Target, a hemerythrin-like domain-containing protein from Rhizobiaceae: MDHLALIEEHLAAAERHVADGERHVAHQREIVAKLEGNGSDTATARQLLSTFEEALAWHIADRDRLIREKLDAIR

Starting antibody Fv: VH: EVQLVESGGGLVQPGGSLRLSCAASGFNVLFHRMHWVRQAPGKGLEWVAAIFKFFGWIYYADSVKGRFTISADTSKNTAYLQMNSLRAEDTAVYYCSRGSFLKGFDVWGQGTLVTVSS VL: DIQMTQSPSSLSASVGDRVTITCRASQDNSLPVAWYQQKPGKAPKLLIYSDDKLESGVPSRFSGSRSGTDFTLTISSLQPEDFATYYCQQSGPRGTTFGQGTKVEIK

The site is helical, with Leu48, Phe52, Ala55 and Trp58 offering nonpolar surface among histidines and charged residues. Heavy-chain aromatics cover most of it, while the light chain reaches Trp58, Asp62, Arg65 and His10. Binder residues carry H: or L: and are numbered sequentially along each chain; target residues have no prefix. All structures and outcomes are computed, reflecting a prediction model's judgement of the interface rather than measurement.

H:Tyr59Ile replaces a CDR-H2 residue that grazes His17 and His59. The variant ranks worse and cannot be placed confidently. The tyrosine's ring or hydroxyl may matter more than its light contacts suggest.

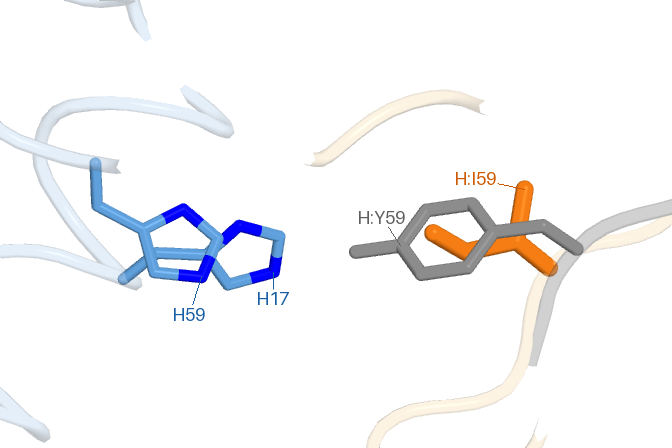
H:Tyr59Ile near His17 and His59, with the old side chain gray, the new one orange and target residues blue. Dashes in these pictures mark polar contacts in a single prediction; only those that persist from model to model count as bonds in the text.

H:Trp57Tyr+H:Phe101Val+H:Leu102Met changes a tryptophan that hydrogen-bonds to His17 and lies against Ala55 and His59, plus CDR-H3 residues covering Glu54, Ala55 and Trp58. Predicted binding is sharply reduced. No reliable pose emerges; shrinking two central aromatics is a plausible cause, though the edits cannot be separated.

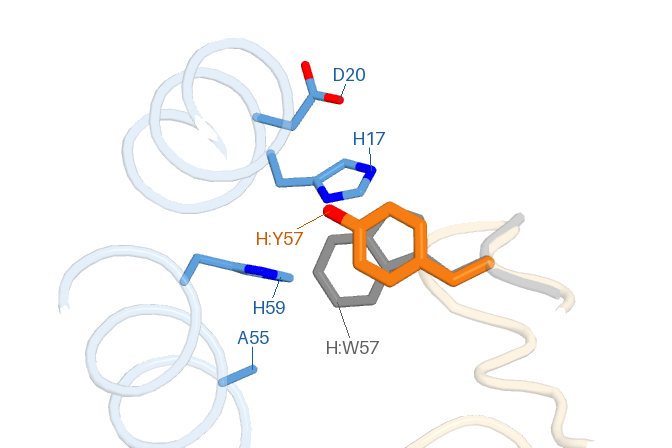
H:Trp57Tyr with His17, Asp20, Ala55 and His59.

L:Ser30Asp alters a CDR-L1 serine with no persistent target contact. It comes out ahead in the prediction and becomes the working design. The carboxylate forms a salt bridge with Arg65, which probably outweighs the loss of L:Ser91's packing against Trp58.

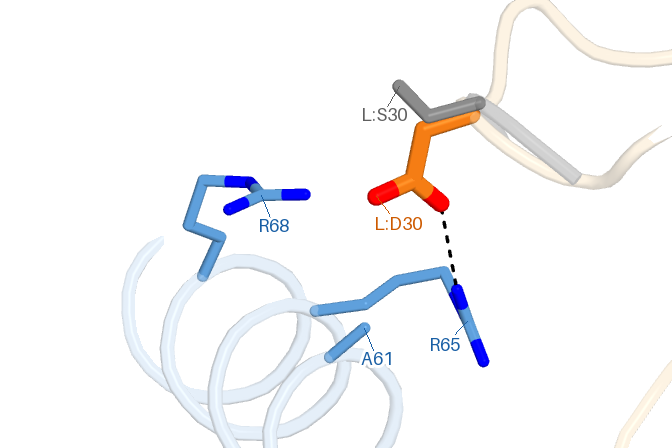
L:Ser30Asp with Ala61, Arg65 and Arg68.

H:Phe54Ile removes a CDR-H2 ring resting on His24 and Phe52. Predicted binding is essentially unchanged, and the edit is not kept. Isoleucine touches the same residues, and H:Trp57 gains a hydrogen bond to Asp20. Nonpolar bulk seems sufficient here.

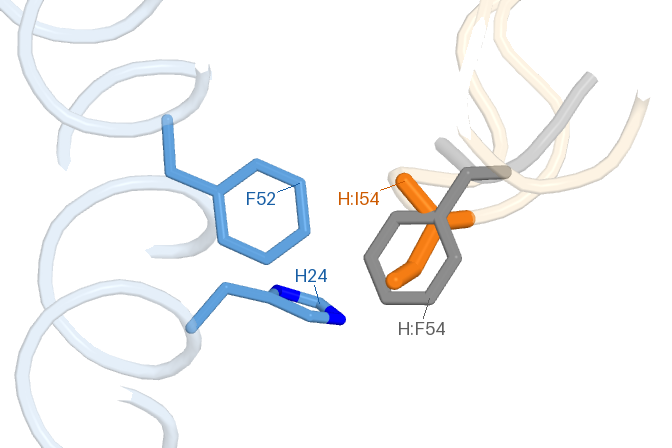
H:Phe54Ile with His24 and Phe52.

L:Arg94Ser shortens a CDR-L3 arginine that lies against His10, hydrogen-bonds to it and pairs with Asp62. The modelled interface deteriorates severely, leaving no dependable pose. Serine presumably lacks the reach and charge for these interactions.

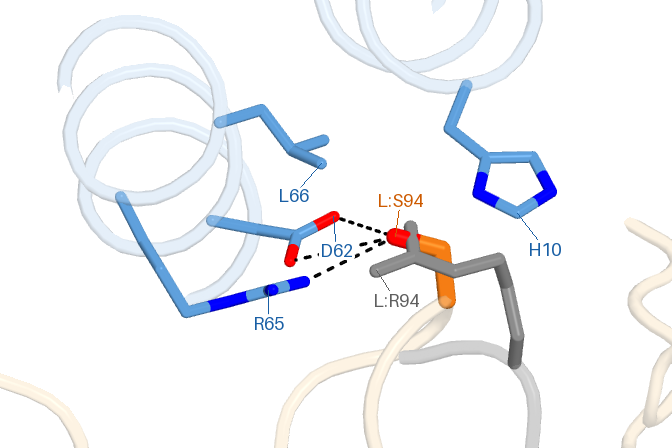
L:Arg94Ser with His10, Asp62, Arg65 and Leu66.

In H:Phe52Tyr+H:Tyr59Trp+H:Ser100Thr, the old residues respectively rest on Thr51, hydrogen-bond to His17 in the working design, and brush Glu54. This variant ranks far worse. Its placement is uncertain, and losing the H:Tyr59 hydroxyl is only one possible explanation.

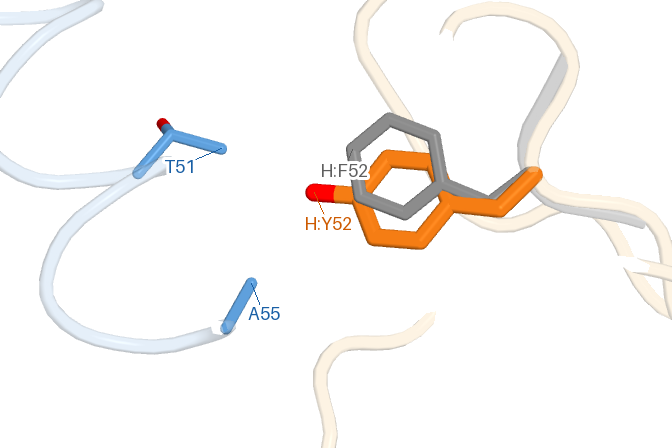
H:Phe52Tyr near Thr51 and Ala55, with the variant laid onto the earlier pose.

H:Phe54Tyr+H:Tyr59Arg+L:Ser91Pro changes the ring against His24 and Phe52, the hydrogen-bond partner of His17, and a serine skimming Trp58. The predicted effect is strongly negative, with no trustworthy pose. Replacing H:Tyr59 again may contribute, as may a proline constraining CDR-L3.

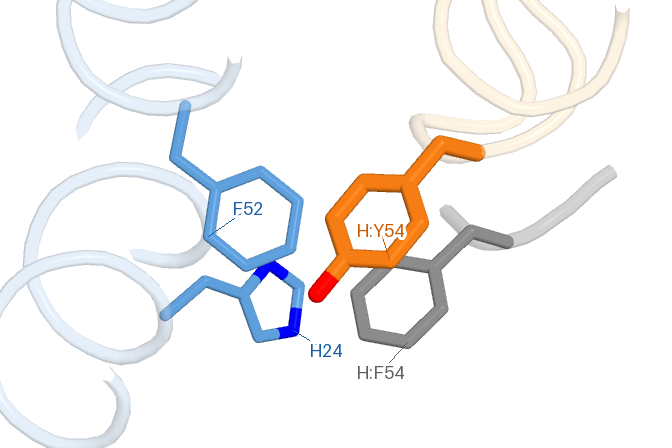
H:Phe54Tyr with His24 and Phe52.

H:Phe52Trp+H:Phe54Ile+L:Gly92Val replaces the rings on Thr51 and on His24 and Phe52, along with a glycine just touching Trp58. Predicted binding is greatly improved, and this becomes the working design. The pose shifts: H:Trp52 spreads across Thr51, Glu54, Ala55 and Trp58, L:Val92 lies against Arg65, and H:Ile54 only skims Leu48 and Thr51. H:Phe31 gains Gln47, H:Arg33 gains Trp58, and H:Phe55 trades His24 for Thr51, while the L:Asp30 salt bridge disappears. Broader packing by the indole and valine is a likely reason, but neither is tested alone.

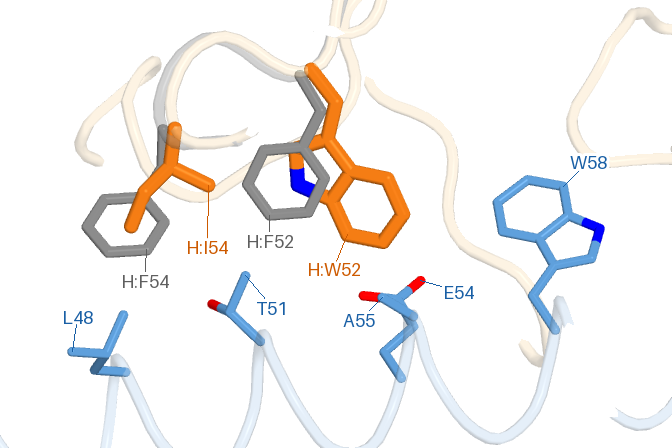
H:Phe52Trp and H:Phe54Ile with Leu48, Thr51, Glu54, Ala55 and Trp58, the old binder laid onto the new pose.

H:Phe101Leu trims a side chain now lying across Glu54, Ala57, Trp58 and Ala61. The variant falls far behind in the prediction. Leucine keeps the backbone hydrogen bond to Glu54 but packs only against Ala57 and Trp58. H:Trp57 also loses His17, and L:Gln27 loses Arg65, suggesting that the flat ring helps seat both chains.

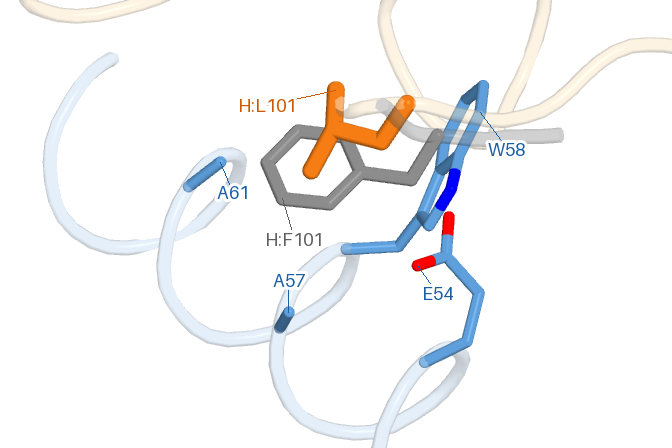
H:Phe101Leu with Glu54, Ala57, Trp58 and Ala61.

H:Leu102Pro changes the next residue, which has no lasting target contact in this pose. The modelled interface improves, and the edit joins the working design. Proline makes no steady contact either, and H:Phe101 loses Ala61, so contacts do not explain the gain. It may stiffen CDR-H3 in a useful shape.

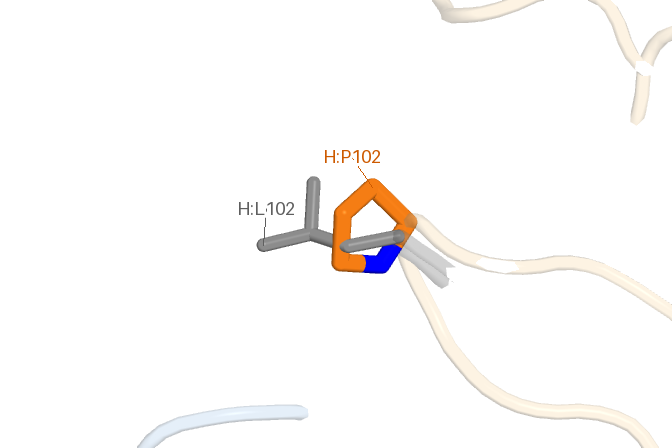
H:Leu102Pro, with no target residue close enough to be drawn.

H:Tyr59Trp+H:Ser100Glu+L:Leu31Arg alters residues that lightly touch His17 and Glu54, plus a leucine against Ala61. Predicted binding is heavily reduced, and no confident pose is found. Glutamate near Glu54 and arginine near Arg65 could both be repelled, although the H:Tyr59 replacement may also be responsible.

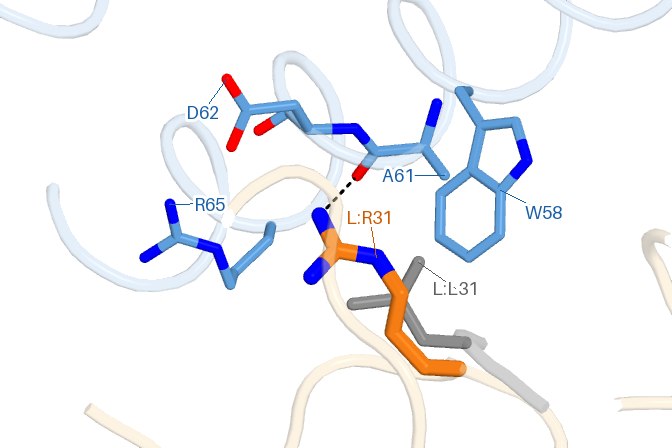
L:Leu31Arg with Trp58, Ala61, Asp62 and Arg65.

H:Phe31Val shrinks a CDR-H1 residue that covers Gln47 and Leu48 and hydrogen-bonds through its backbone to Thr51. It ranks much worse. Valine retains only Leu48, and H:Trp52 loses Thr51 and Glu54. CDR-H2 regains earlier contacts with Phe52, His24 and His17, hinting that the phenylalanine holds the shifted pose in place.

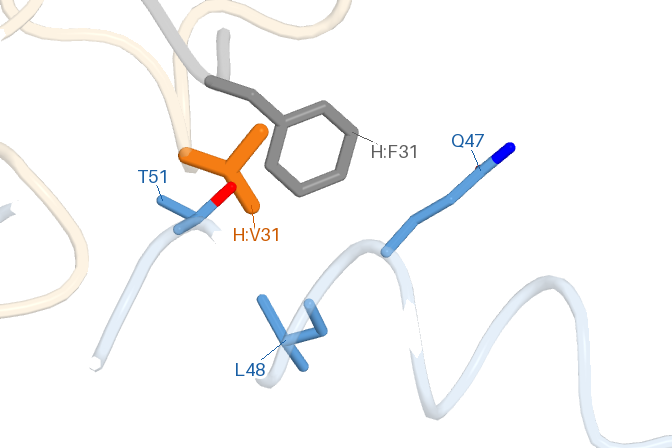
H:Phe31Val with Gln47, Leu48 and Thr51.

H:Tyr59Ile+H:Phe101Trp+L:Arg94Tyr replaces the tyrosine brushing His17, the ring on Ala57 and Trp58, and the arginine bonded to His10. The predicted effect is large and negative. H:Trp101 extends its packing to Glu54 and Ala61, and H:Arg33 pairs with Glu54, but H:Ile59 loses steady contact and L:Tyr94 merely grazes Asp62. Positions H:59 and L:94 are the likelier culprits, since single edits at each also rank worse.

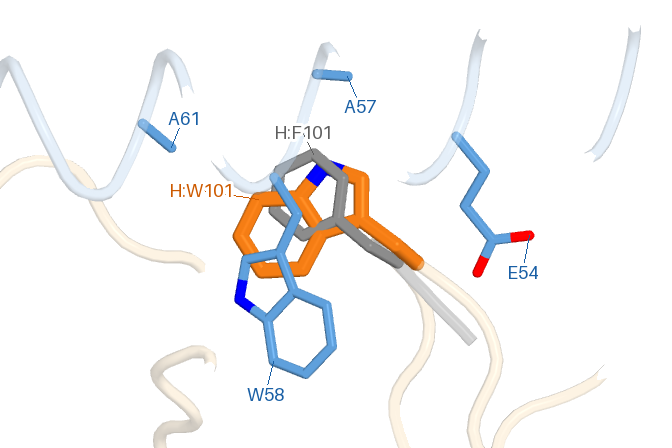
H:Phe101Trp with Glu54, Ala57, Trp58 and Ala61.

L:Arg94Leu changes only that arginine, which both lies against His10 and hydrogen-bonds to it. The variant comes out far behind in the prediction. Leucine preserves the packing without the hydrogen bond, while H:Trp57 loses Ala55 and L:Asp28 loses its salt bridge with Arg68. A long side chain with a polar tip appears to matter.

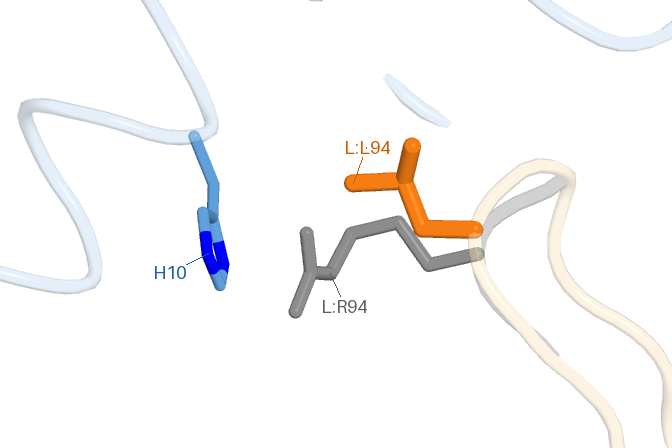
L:Arg94Leu with His10.

H:Phe31Tyr adds a hydroxyl to the ring over Gln47 and Leu48, where the backbone bonds to Thr51. The modelled interface deteriorates markedly. The packing survives and H:Phe101 gains contacts, but the Thr51 hydrogen bond is lost, as with valine. That bond may depend on phenylalanine's exact fit.

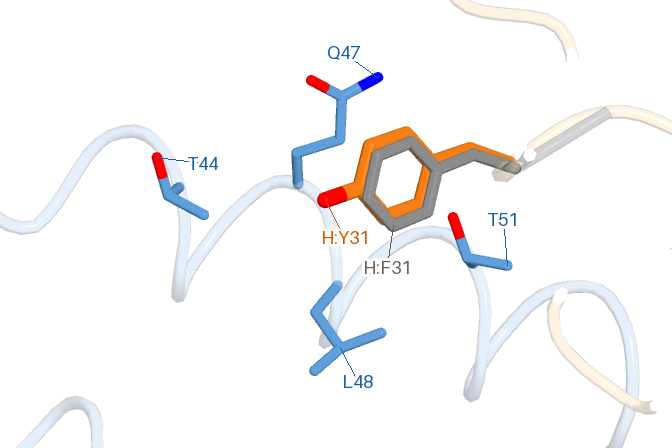
H:Phe31Tyr with Thr44, Gln47, Leu48 and Thr51.

The best design carries H:Phe52Trp+H:Phe54Ile+H:Leu102Pro+L:Ser30Asp+L:Gly92Val. It ranks far better than the start, with a confidently predicted interface.

Final sequence: VH: EVQLVESGGGLVQPGGSLRLSCAASGFNVLFHRMHWVRQAPGKGLEWVAAIWKIFGWIYYADSVKGRFTISADTSKNTAYLQMNSLRAEDTAVYYCSRGSFPKGFDVWGQGTLVTVSS VL: DIQMTQSPSSLSASVGDRVTITCRASQDNDLPVAWYQQKPGKAPKLLIYSDDKLESGVPSRFSGSRSGTDFTLTISSLQPEDFATYYCQQSVPRGTTFGQGTKVEIK

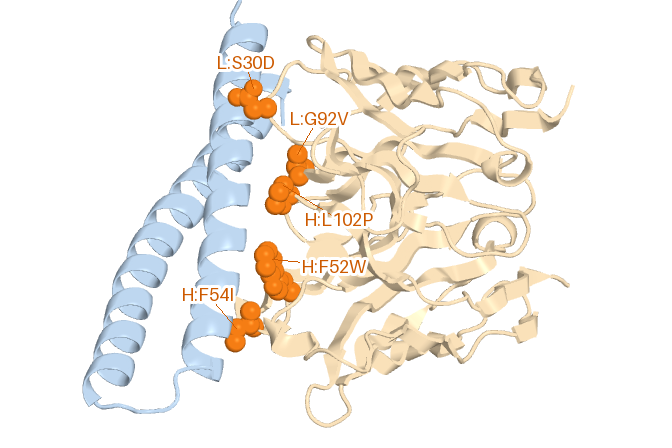
The final complex, with the target pale blue, the binder pale orange and changed side chains as orange spheres.

The predictions favor aromatic cover along the target's Gln47 to His59 stretch: phenylalanine at H:31 and H:101, with H:Trp52, H:Phe55 and H:Trp57 completing the surface. Position H:54 accepts isoleucine, and proline helps at H:102 without steady contact. On the light chain, they favor arginine at L:94 for His10. L:Pro93 sits against Trp58, L:Gln27 and L:Val92 meet Arg65, and L:Asp28 pairs with Arg68; acid at L:30 helps in the earlier pose, though its salt bridge does not persist.

The predictions argue against smaller aliphatic side chains at H:31 or H:101, a hydroxyl on the H:31 ring, and replacing L:Arg94. They also favor keeping H:Tyr59, since every variant changing it ranks worse, although only isoleucine is tested alone.